# Reshaping a minibinder at its interface

The surface we are looking at spans helices, strands and loops, with aromatic and methionine side chains lying among charged ones. It belongs to our target, a dinitrogenase iron-molybdenum cofactor biosynthesis domain-containing protein from Gammaproteobacteria. An 89-residue minibinder covered it, mainly with its second and third helices.

Here is the target: MELPDVERIGFGVIADKDEHAPVFSHSDRFWIVDLKRRKEVIWSEYRDNPYVQTCKEKYPNPSAIGDHPCDEELEIYRKIGEMLKDCKYVSGQNFGNYAADALEAAGTEAMMNFSHQPQEWVDSLIEARGYAGYRD

And here is the starting binder: PKKVEGLSEEEVKEIKKLFRKNPKVKDNVIIAYALVAYFKKKGASREEIAKIAEKALSNLKRKISKRLYELIARALKAGAKLEPLFEED

The predicted pose of the binder on its target:
Amino acid sequence: MELPDVERIGFGVIADKDEHAPVFSHSDRFWIVDLKRRKEVIWSEYRDNPYVQTCKEKYPNPSAIGDHPCDEELEIYRKIGEMLKDCKYVSGQNFGNYAADALEAAGTEAMMNFSHQPQEWVDSLIEARGYAGYRD
Amino acid sequence: PKKVEGLSEEEVKEIKKLFRKNPKVKDNVIIAYALVAYFKKKGASREEIAKIAEKALSNLKRKISKRLYELIARALKAGAKLEPLFEED
Repeated sequence: MELPDVERIGFGVIADKDEHAPVFSHSDRFWIVDLKRRKEVIWSEYRDNPYVQTCKEKYPNPSAIGDHPCDEELEIYRKIGEMLKDCKYVSGQNFGNYAADALEAAGTEAMMNFSHQPQEWVDSLIEARGYAGYRD
Repeated sequence: PKKVEGLSEEEVKEIKKLFRKNPKVKDNVIIAYALVAYFKKKGASREEIAKIAEKALSNLKRKISKRLYELIARALKAGAKLEPLFEED
């Protein structure tokens, strides 16, 4: 498998890149990272989550399989997916099923990870160069 | 060197075939393994490693067969070295 030239990865964060949001839709912002050849971050930015207040107030618990979320909740997830569709992966500690589905429908891929800091996920990928069998 | 703890030689070949046909699935497993390896090096407990593995593989549950998912997840949760799965034959 070839090393990707540049991968864009989105992280749900509280305040800044030092705190991975516990519930993805409750992120204050999204931290967006361009990772070159799984070696170094070459660019990053923040994108504000305009839906954070609504999600915290009206949708404090992510909808699970078997729930019937209302049209407003589903539309919010679709719009978040649209905001992040340029990302190859979107990382969060926890996704509701419908939020994860909306990200997938937008063309990105929701990936749960247990890290409290997005940098831990980034560092793990950089270290994987040593054993993942990439072609340079 | 080519063995993976908890997987038979046939199971390893089967997973490698999955990876050759599905590069995105391979990358998903590499990413999950990288997270597990990172936290294992940082001293995470066996219980923590199992939780990390389960979460990191969660998106694969609906993308591959239940049987292949369970083989990969069990090996990763056990802390097996998965490098042989990523090597080309």

A script chose the substitutions, and each variant was built on the best design so far, which I'll call the baseline. All the structures and outcomes were computed, with nothing measured at the bench.

## 1. A34Y and A37N

Let's begin in binder helix 2, where Ala34 rested against the target's Ser124 and Ala37 grazed its Tyr131. When A34Y and A37N were introduced, the predicted complex was weaker.

The new tyrosine reached target Ala128 and Tyr131, but the asparagine found no lasting partner, and binder Tyr33 lost its contact with Tyr131. Crowding may explain this, though either substitution could be responsible.

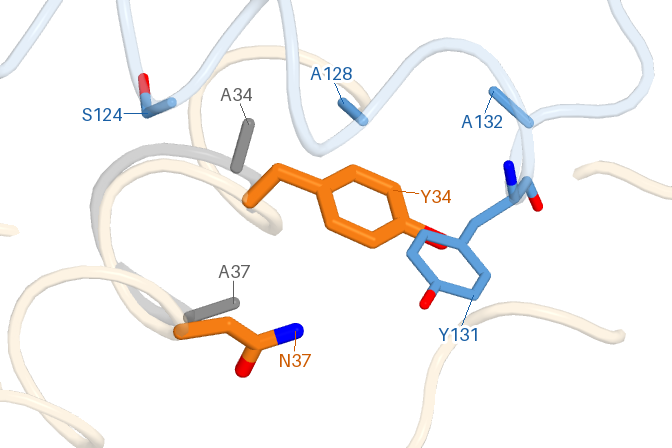
A34Y and A37N near target Ser124, Ala128 and Tyr131, with old side chains gray, new ones orange and target residues blue. These views use one predicted model apiece and draw its polar contacts as dashes; only those that persist from model to model count as bonds in the text.

## 2. D27F

Asp27, also in binder helix 2, formed salt bridges with target Arg38 and Lys88, hydrogen-bonded to Tyr89 and touched Met1, with the like-charged Glu7 nearby. The D27F variant lost a great deal of predicted affinity.

The binder could no longer be placed reliably, so I have no new contacts to describe. Presumably a neutral ring could not replace a carboxylate beside positive charges.

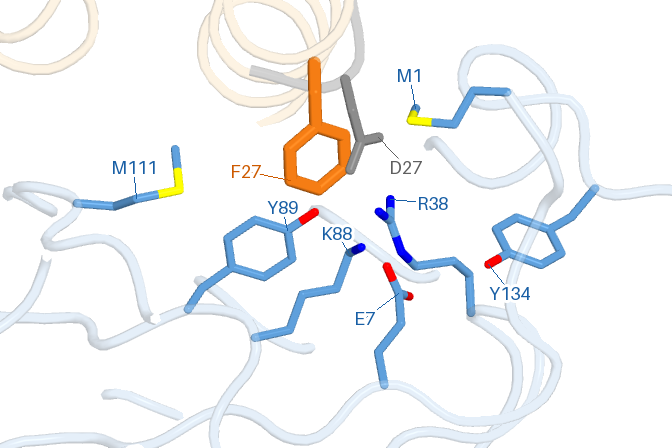
D27F amid target Arg38, Lys88 and Tyr89.

## 3. L35M

Further along that helix, Leu35 lay against the target's Asn113 and Trp121. Relative to the baseline, L35M made an equivalent binder in the prediction, and it was not kept.

Methionine retained the Trp121 contact and gave up Asn113. Apparently one medium-sized hydrophobic side chain served about as well as another.

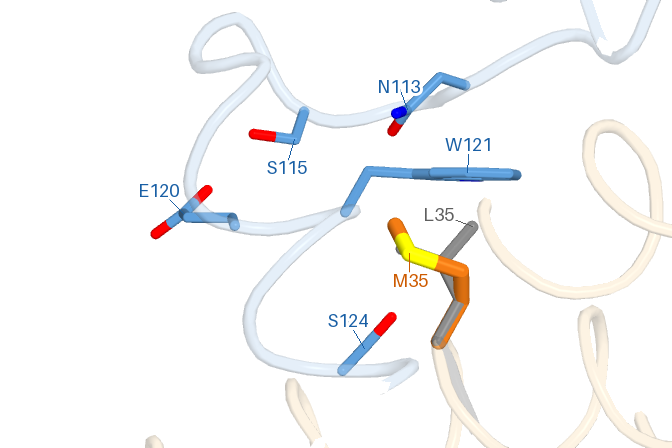
L35M beside target Asn113 and Trp121.

## 4. D27L

Back at binder Asp27, leucine replaced the partner of target Arg38, Lys88 and Tyr89. For this binder, D27L severely hindered modelled binding.

Again, no trustworthy arrangement of the complex emerged. Leucine is close to aspartate in shape, which suggests that the trouble was lost charge and hydrogen bonding more than bulk.

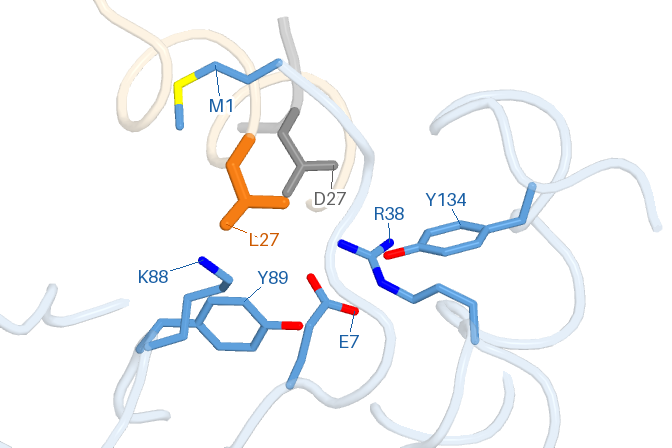
D27L near target Arg38, Lys88 and Tyr89.

## 5. L35E

Next, an acid replaced binder Leu35, the residue leaning on target Asn113 and Trp121. The prediction placed L35E above the baseline, and it was carried forward.

Glutamate kept both contacts, added target Phe114, and hydrogen-bonded to the backbone of Phe114 and Ser115 and to the Ser115 side chain. Backbone amides and hydroxyls are natural donors for a carboxylate, so this target loop probably offered bonds that leucine and methionine had left unused.

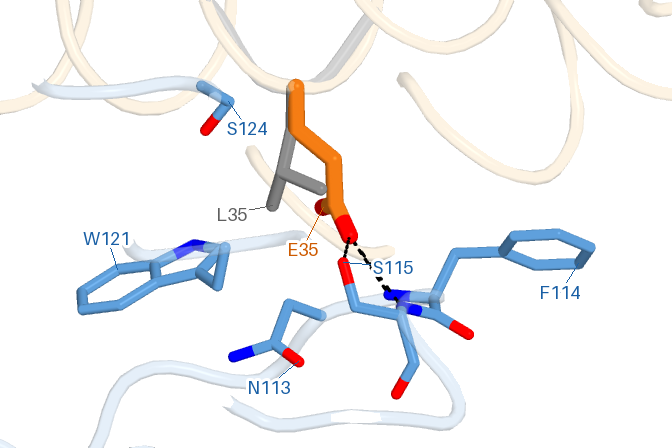
L35E with target Asn113, Phe114, Ser115 and Trp121.

## 6. K24R

Near the start of binder helix 2, Lys24 made a salt bridge with target Glu109. K24R made for an essentially unchanged binder in the calculation, so lysine stayed.

Arginine formed the same bridge, suggesting that either positive group would do.

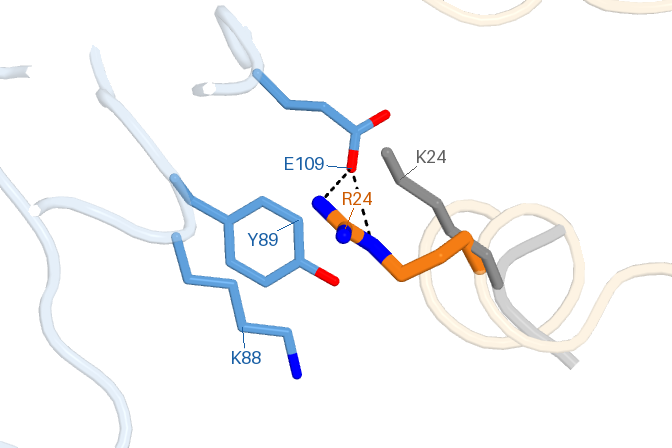
K24R near target Lys88, Tyr89 and Glu109.

## 7. A34K and K55M

Binder Ala34 sat on target Ser124. In binder helix 3, Lys55 hydrogen-bonded to the target's Gln93 backbone and lay along Gln93, Met112 and Asn113. With A34K and K55M introduced, the modelled complex was far weaker.

The new lysine bridged to target Glu127 and the methionine met Phe114, but the binder shifted, and its Lys24 and Asn28 let go of target Glu109. The new salt bridge may have come at the cost of the overall fit, although we can't separate the substitutions.

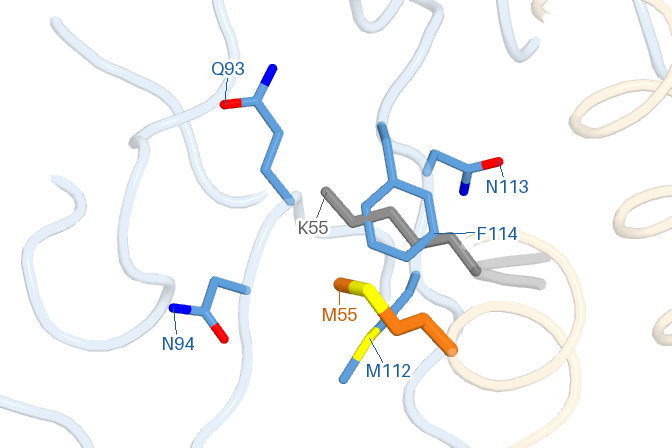
K55M beside target Gln93, Met112 and Phe114.

## 8. A34I

This time binder Ala34, the neighbor of target Ser124, was changed alone. The A34I variant suffered a large loss of predicted affinity.

Isoleucine pressed against target Leu125 and Ala128, while binder Ile31 lost its own hold on Leu125. I infer that there was little room here, and that a branched side chain disturbed the seating of the helix.

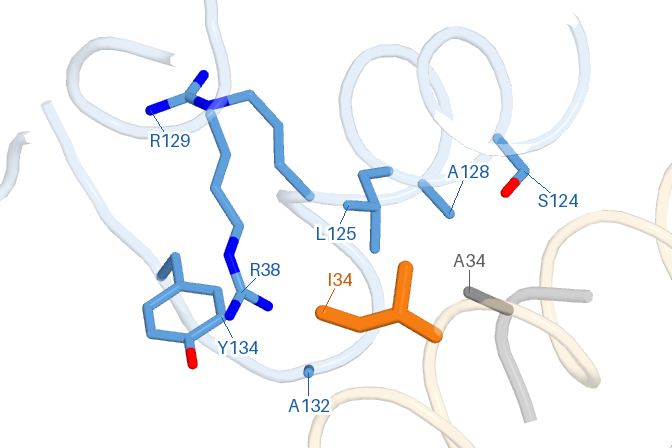
A34I facing target Ser124, Leu125 and Ala128.

## 9. I30A and F39L

In binder helix 2, Ile30 contacted target Ala132 and Tyr134, and Phe39 covered target Phe114, Ser115 and Glu120. Relative to the baseline, I30A with F39L was predicted to make a much poorer binder.

Alanine touched target Tyr131 instead, and leucine held no stable contact. Both substitutions removed hydrophobic surface, a plausible cause, but their shares are unknown.

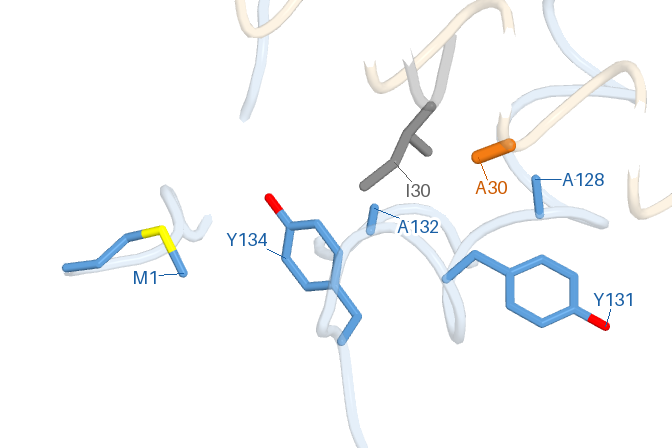
I30A near target Tyr131, Ala132 and Tyr134.

## 10. P1M and S58W

The binder's Pro1 had no lasting contact, and Ser58, in helix 3, only brushed target Met112. Together, P1M and S58W helped predicted binding, and both joined L35E in the baseline.

Tryptophan spread across the target's Phe95, Ala100, Ala110 and Met112, while the new methionine remained unengaged. Covering that hydrophobic patch is the likelier explanation, though S58W was never tested alone.

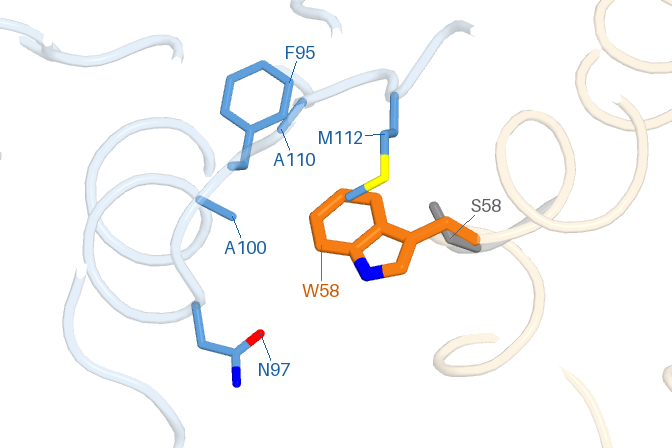
S58W with target Phe95, Ala100, Ala110 and Met112.

## 11. K41R

Late in binder helix 2, Lys41 paired with target Glu127. The calculation placed K41R below the baseline.

Arginine preserved the salt bridge, and elsewhere binder Phe86 slipped off target Tyr131. The contacts don't clearly explain the cost of so conservative a substitution.

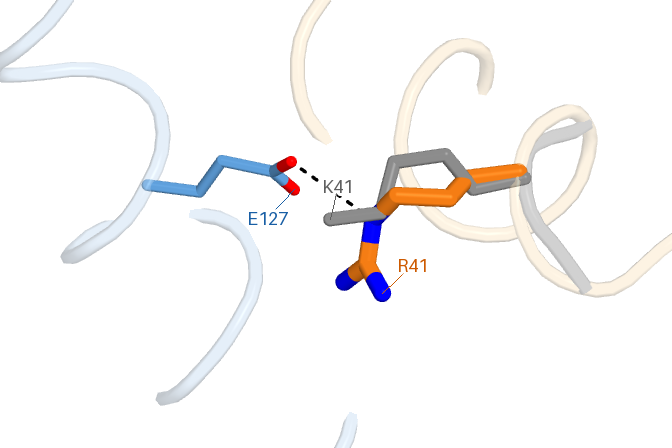
K41R beside target Glu127.

## 12. I30N, E35K, F39L and E88P

Binder Ile30 lay on target Ala132 and Tyr134, binder Glu35 and Phe39 engaged the target's Phe114–Ser115 loop, and binder Glu88 skimmed target Met1. I30N, E35K, F39L and E88P made for a far worse binder in the prediction.

Lysine still touched target Phe114 and Trp121 but made none of glutamate's hydrogen bonds. Asparagine bonded to the target's Tyr131 backbone and lost Tyr134, leucine kept only Phe114, and proline had no partner. Reversing the charge at position 35 is a reasonable suspect among several.

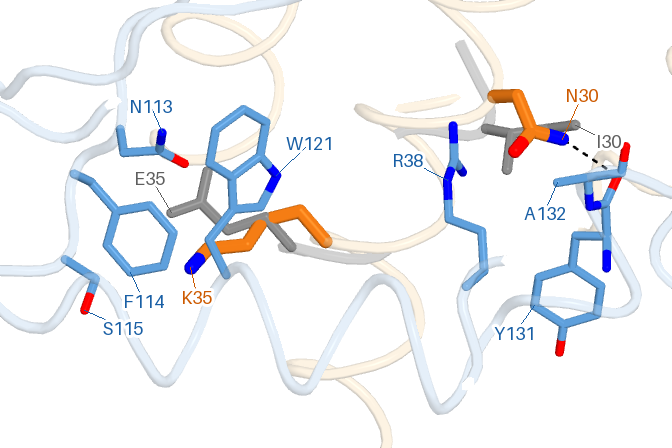
E35K and I30N with target Phe114, Ser115, Trp121, Tyr131 and Ala132.

## 13. I30M, Y33W, F39H and K55N

Binder Ile30 and Phe39, with the contacts just described, were now replaced along with Tyr33, which rested on target Tyr131, and Lys55, which bonded to the target's Gln93 backbone. When I30M, Y33W, F39H and K55N went in, the computed complex was weaker.

Methionine and tryptophan kept their predecessors' partners, and histidine hydrogen-bonded to target Ser115 but left Glu120. Asparagine touched only target Met112. Its shorter reach may have contributed, though nothing isolated it.

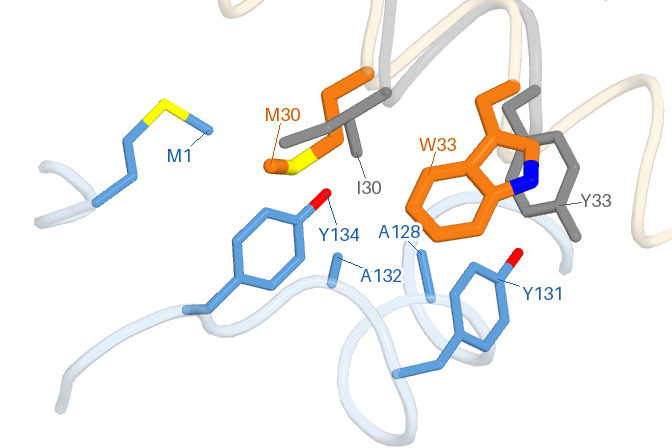
I30M and Y33W near target Met1, Tyr131, Ala132 and Tyr134.

## 14. D27E and R62K

In this baseline, binder Asp27 bridged to target Arg38 and hydrogen-bonded to Tyr89 and Tyr134. Arg62, in a binder loop, paired with target Asp101 and Glu104. The variant with D27E and R62K roughly kept its predicted affinity and was not adopted.

Glutamate held on to target Arg38 and Tyr134, while lysine made no persistent contact. This fits a need for negative charge at position 27, and hints that the bridges from position 62 were dispensable, unless gains elsewhere offset them.

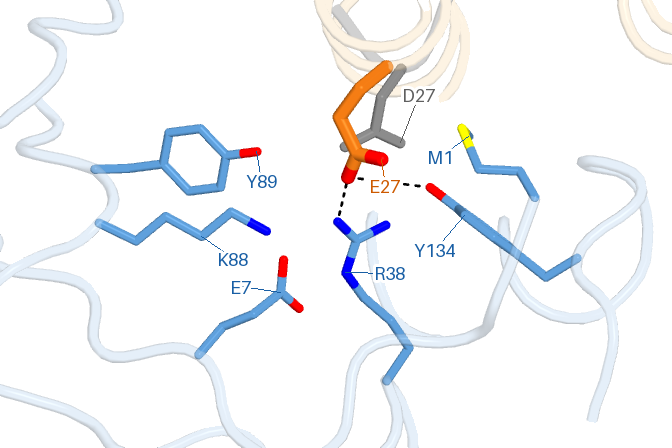
D27E among target Arg38, Tyr89 and Tyr134.

## 15. F39L, K41R, A56D and N59D

Binder Phe39 covered the target's Phe114–Ser115 loop, and Lys41 paired with target Glu127. In binder helix 3, Ala56 grazed target Met112 and Asn59 hydrogen-bonded to target Glu109. Combined, F39L, K41R, A56D and N59D greatly hindered predicted binding.

Leucine moved to target His116, arginine kept its bridge, and the aspartates bonded to target Met112, Phe114 and Ser115. Meanwhile, binder Asp27 and Ile31 lost target Tyr89. The new bonds may have drawn the binder out of register, and K41R had already been unfavorable alone.

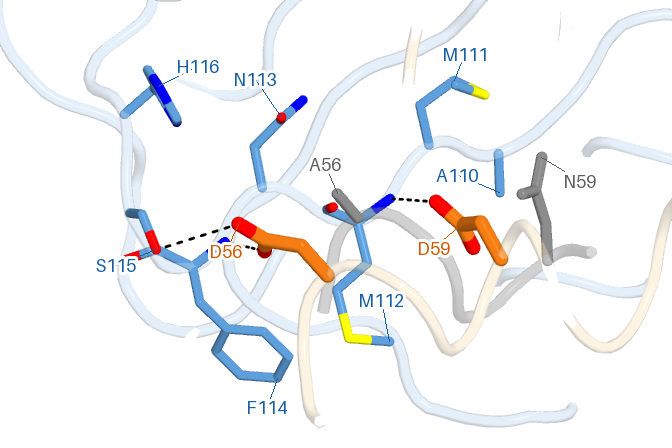
N59D and A56D along target Met111, Met112, Phe114 and Ser115.

## 16. A34K, F39L, K55P and E83K

Here binder Ala34, Phe39 and Lys55 started out against target Ser124, Phe114 and Gln93, respectively, and Glu83, in binder helix 5, leaned on target Tyr131. Relative to the baseline, A34K, F39L, K55P and E83K gave a far poorer binder as modelled.

Binder Lys34 bridged to target Glu127, and Lys83 stayed on target Tyr131. Leucine retained only target Ser115, while proline met target Met112 and Phe114 without bonding to Gln93. Bulk at position 34 and a proline within a helix were both plausible liabilities.

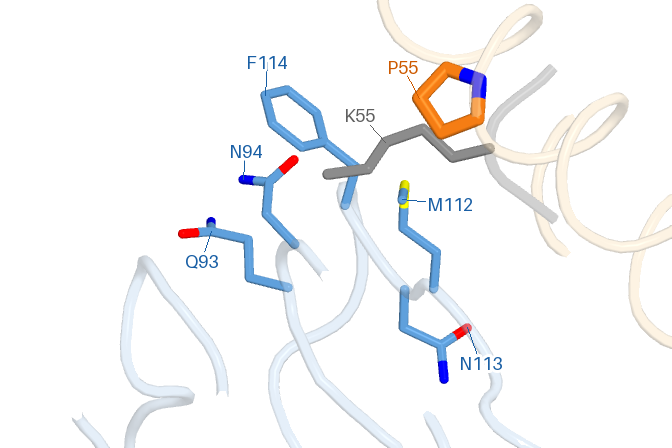
K55P near target Gln93, Met112 and Phe114.

## 17. K21E, A34G, A37S and W58F

Lys21, in binder helix 1, had no regular target partner. Binder Ala34 sat on target Ser124, Ala37 brushed target Tyr131, and Trp58 covered the patch around target Met112. The prediction placed K21E, A34G, A37S and W58F above the baseline, and all were kept.

Glutamate stayed unengaged, glycine only skimmed the target, serine settled against target Tyr131, and phenylalanine kept just Met112. Elsewhere, binder Pro23 reached target Met1 and binder Glu48 reached target Phe114. Perhaps glycine let helix 2 sit more comfortably, but no single substitution can take the credit.

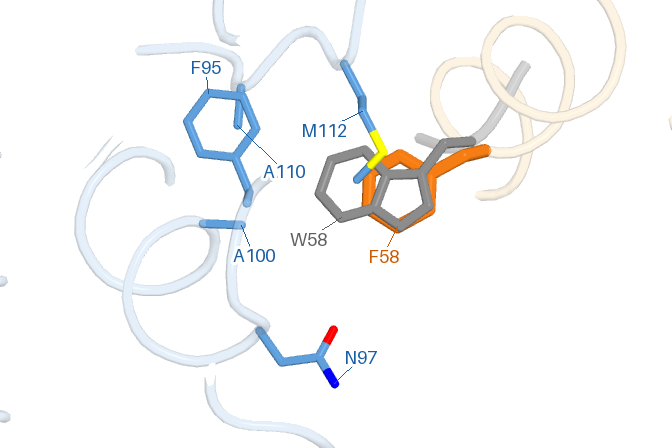
W58F with target Phe95, Ala100, Ala110 and Met112.

## 18. E83D

In binder helix 5, Glu83 still lay against target Tyr131. Shortening it with E83D made for a worse binder in the calculation, so glutamate stayed.

Aspartate kept the contact and even added a hydrogen bond, while packing elsewhere showed both gains and losses. The contacts offer no clear explanation.

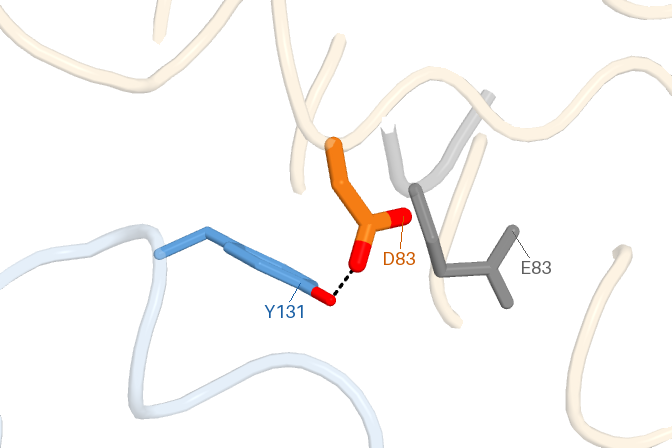
E83D beside target Tyr131.

## What this target wants from a binder

The best design was variant 17, carrying P1M, K21E, A34G, L35E, A37S and S58F relative to the start. It was predicted to bind far better than the starting binder, with a confidently modelled interface.

Here is its sequence: MKKVEGLSEEEVKEIKKLFRENPKVKDNVIIAYGEVSYFKKKGASREEIAKIAEKALFNLKRKISKRLYELIARALKAGAKLEPLFEED

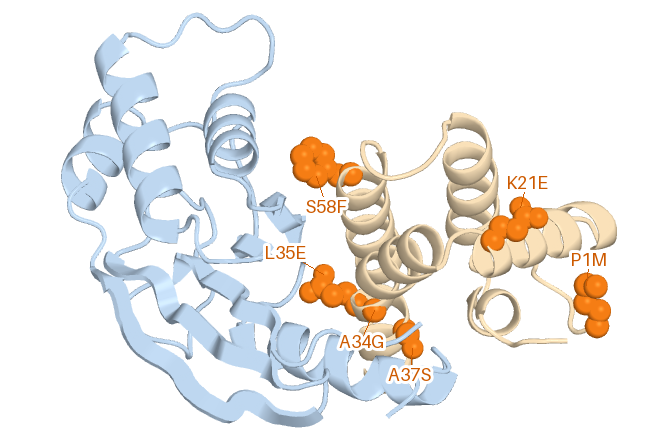
The whole final complex, with the target pale blue, the binder pale orange and side chains that differ from the start as orange spheres.

So what should you take away? The predictions favored two acidic anchors on binder helix 2: aspartate or glutamate at 27, facing target Arg38, and glutamate at 35, bonding to the target's Phe114–Ser115 loop. The latter was the only gain traced to a single substitution. Around them, binder Ile30, Ile31, Tyr33, Tyr38 and Phe39 supplied hydrophobic and aromatic packing, while position 34 did best as alanine or glycine.

On binder helix 3, the favored designs had an aromatic residue at 58 over target Met112 and kept Lys55 reaching the target's Gln93 backbone, though both lessons came from combined substitutions. Elsewhere on the binder, the predictions preferred lysine to arginine at 41 and glutamate to aspartate at 83.

They argued most clearly against hydrophobic residues at 27 and larger side chains at 34, and every combination that replaced binder Phe39 or Lys55 also fell behind. Above all, a new hydrogen bond or salt bridge did not guarantee better predicted binding, so always look at what the rest of the interface gave up.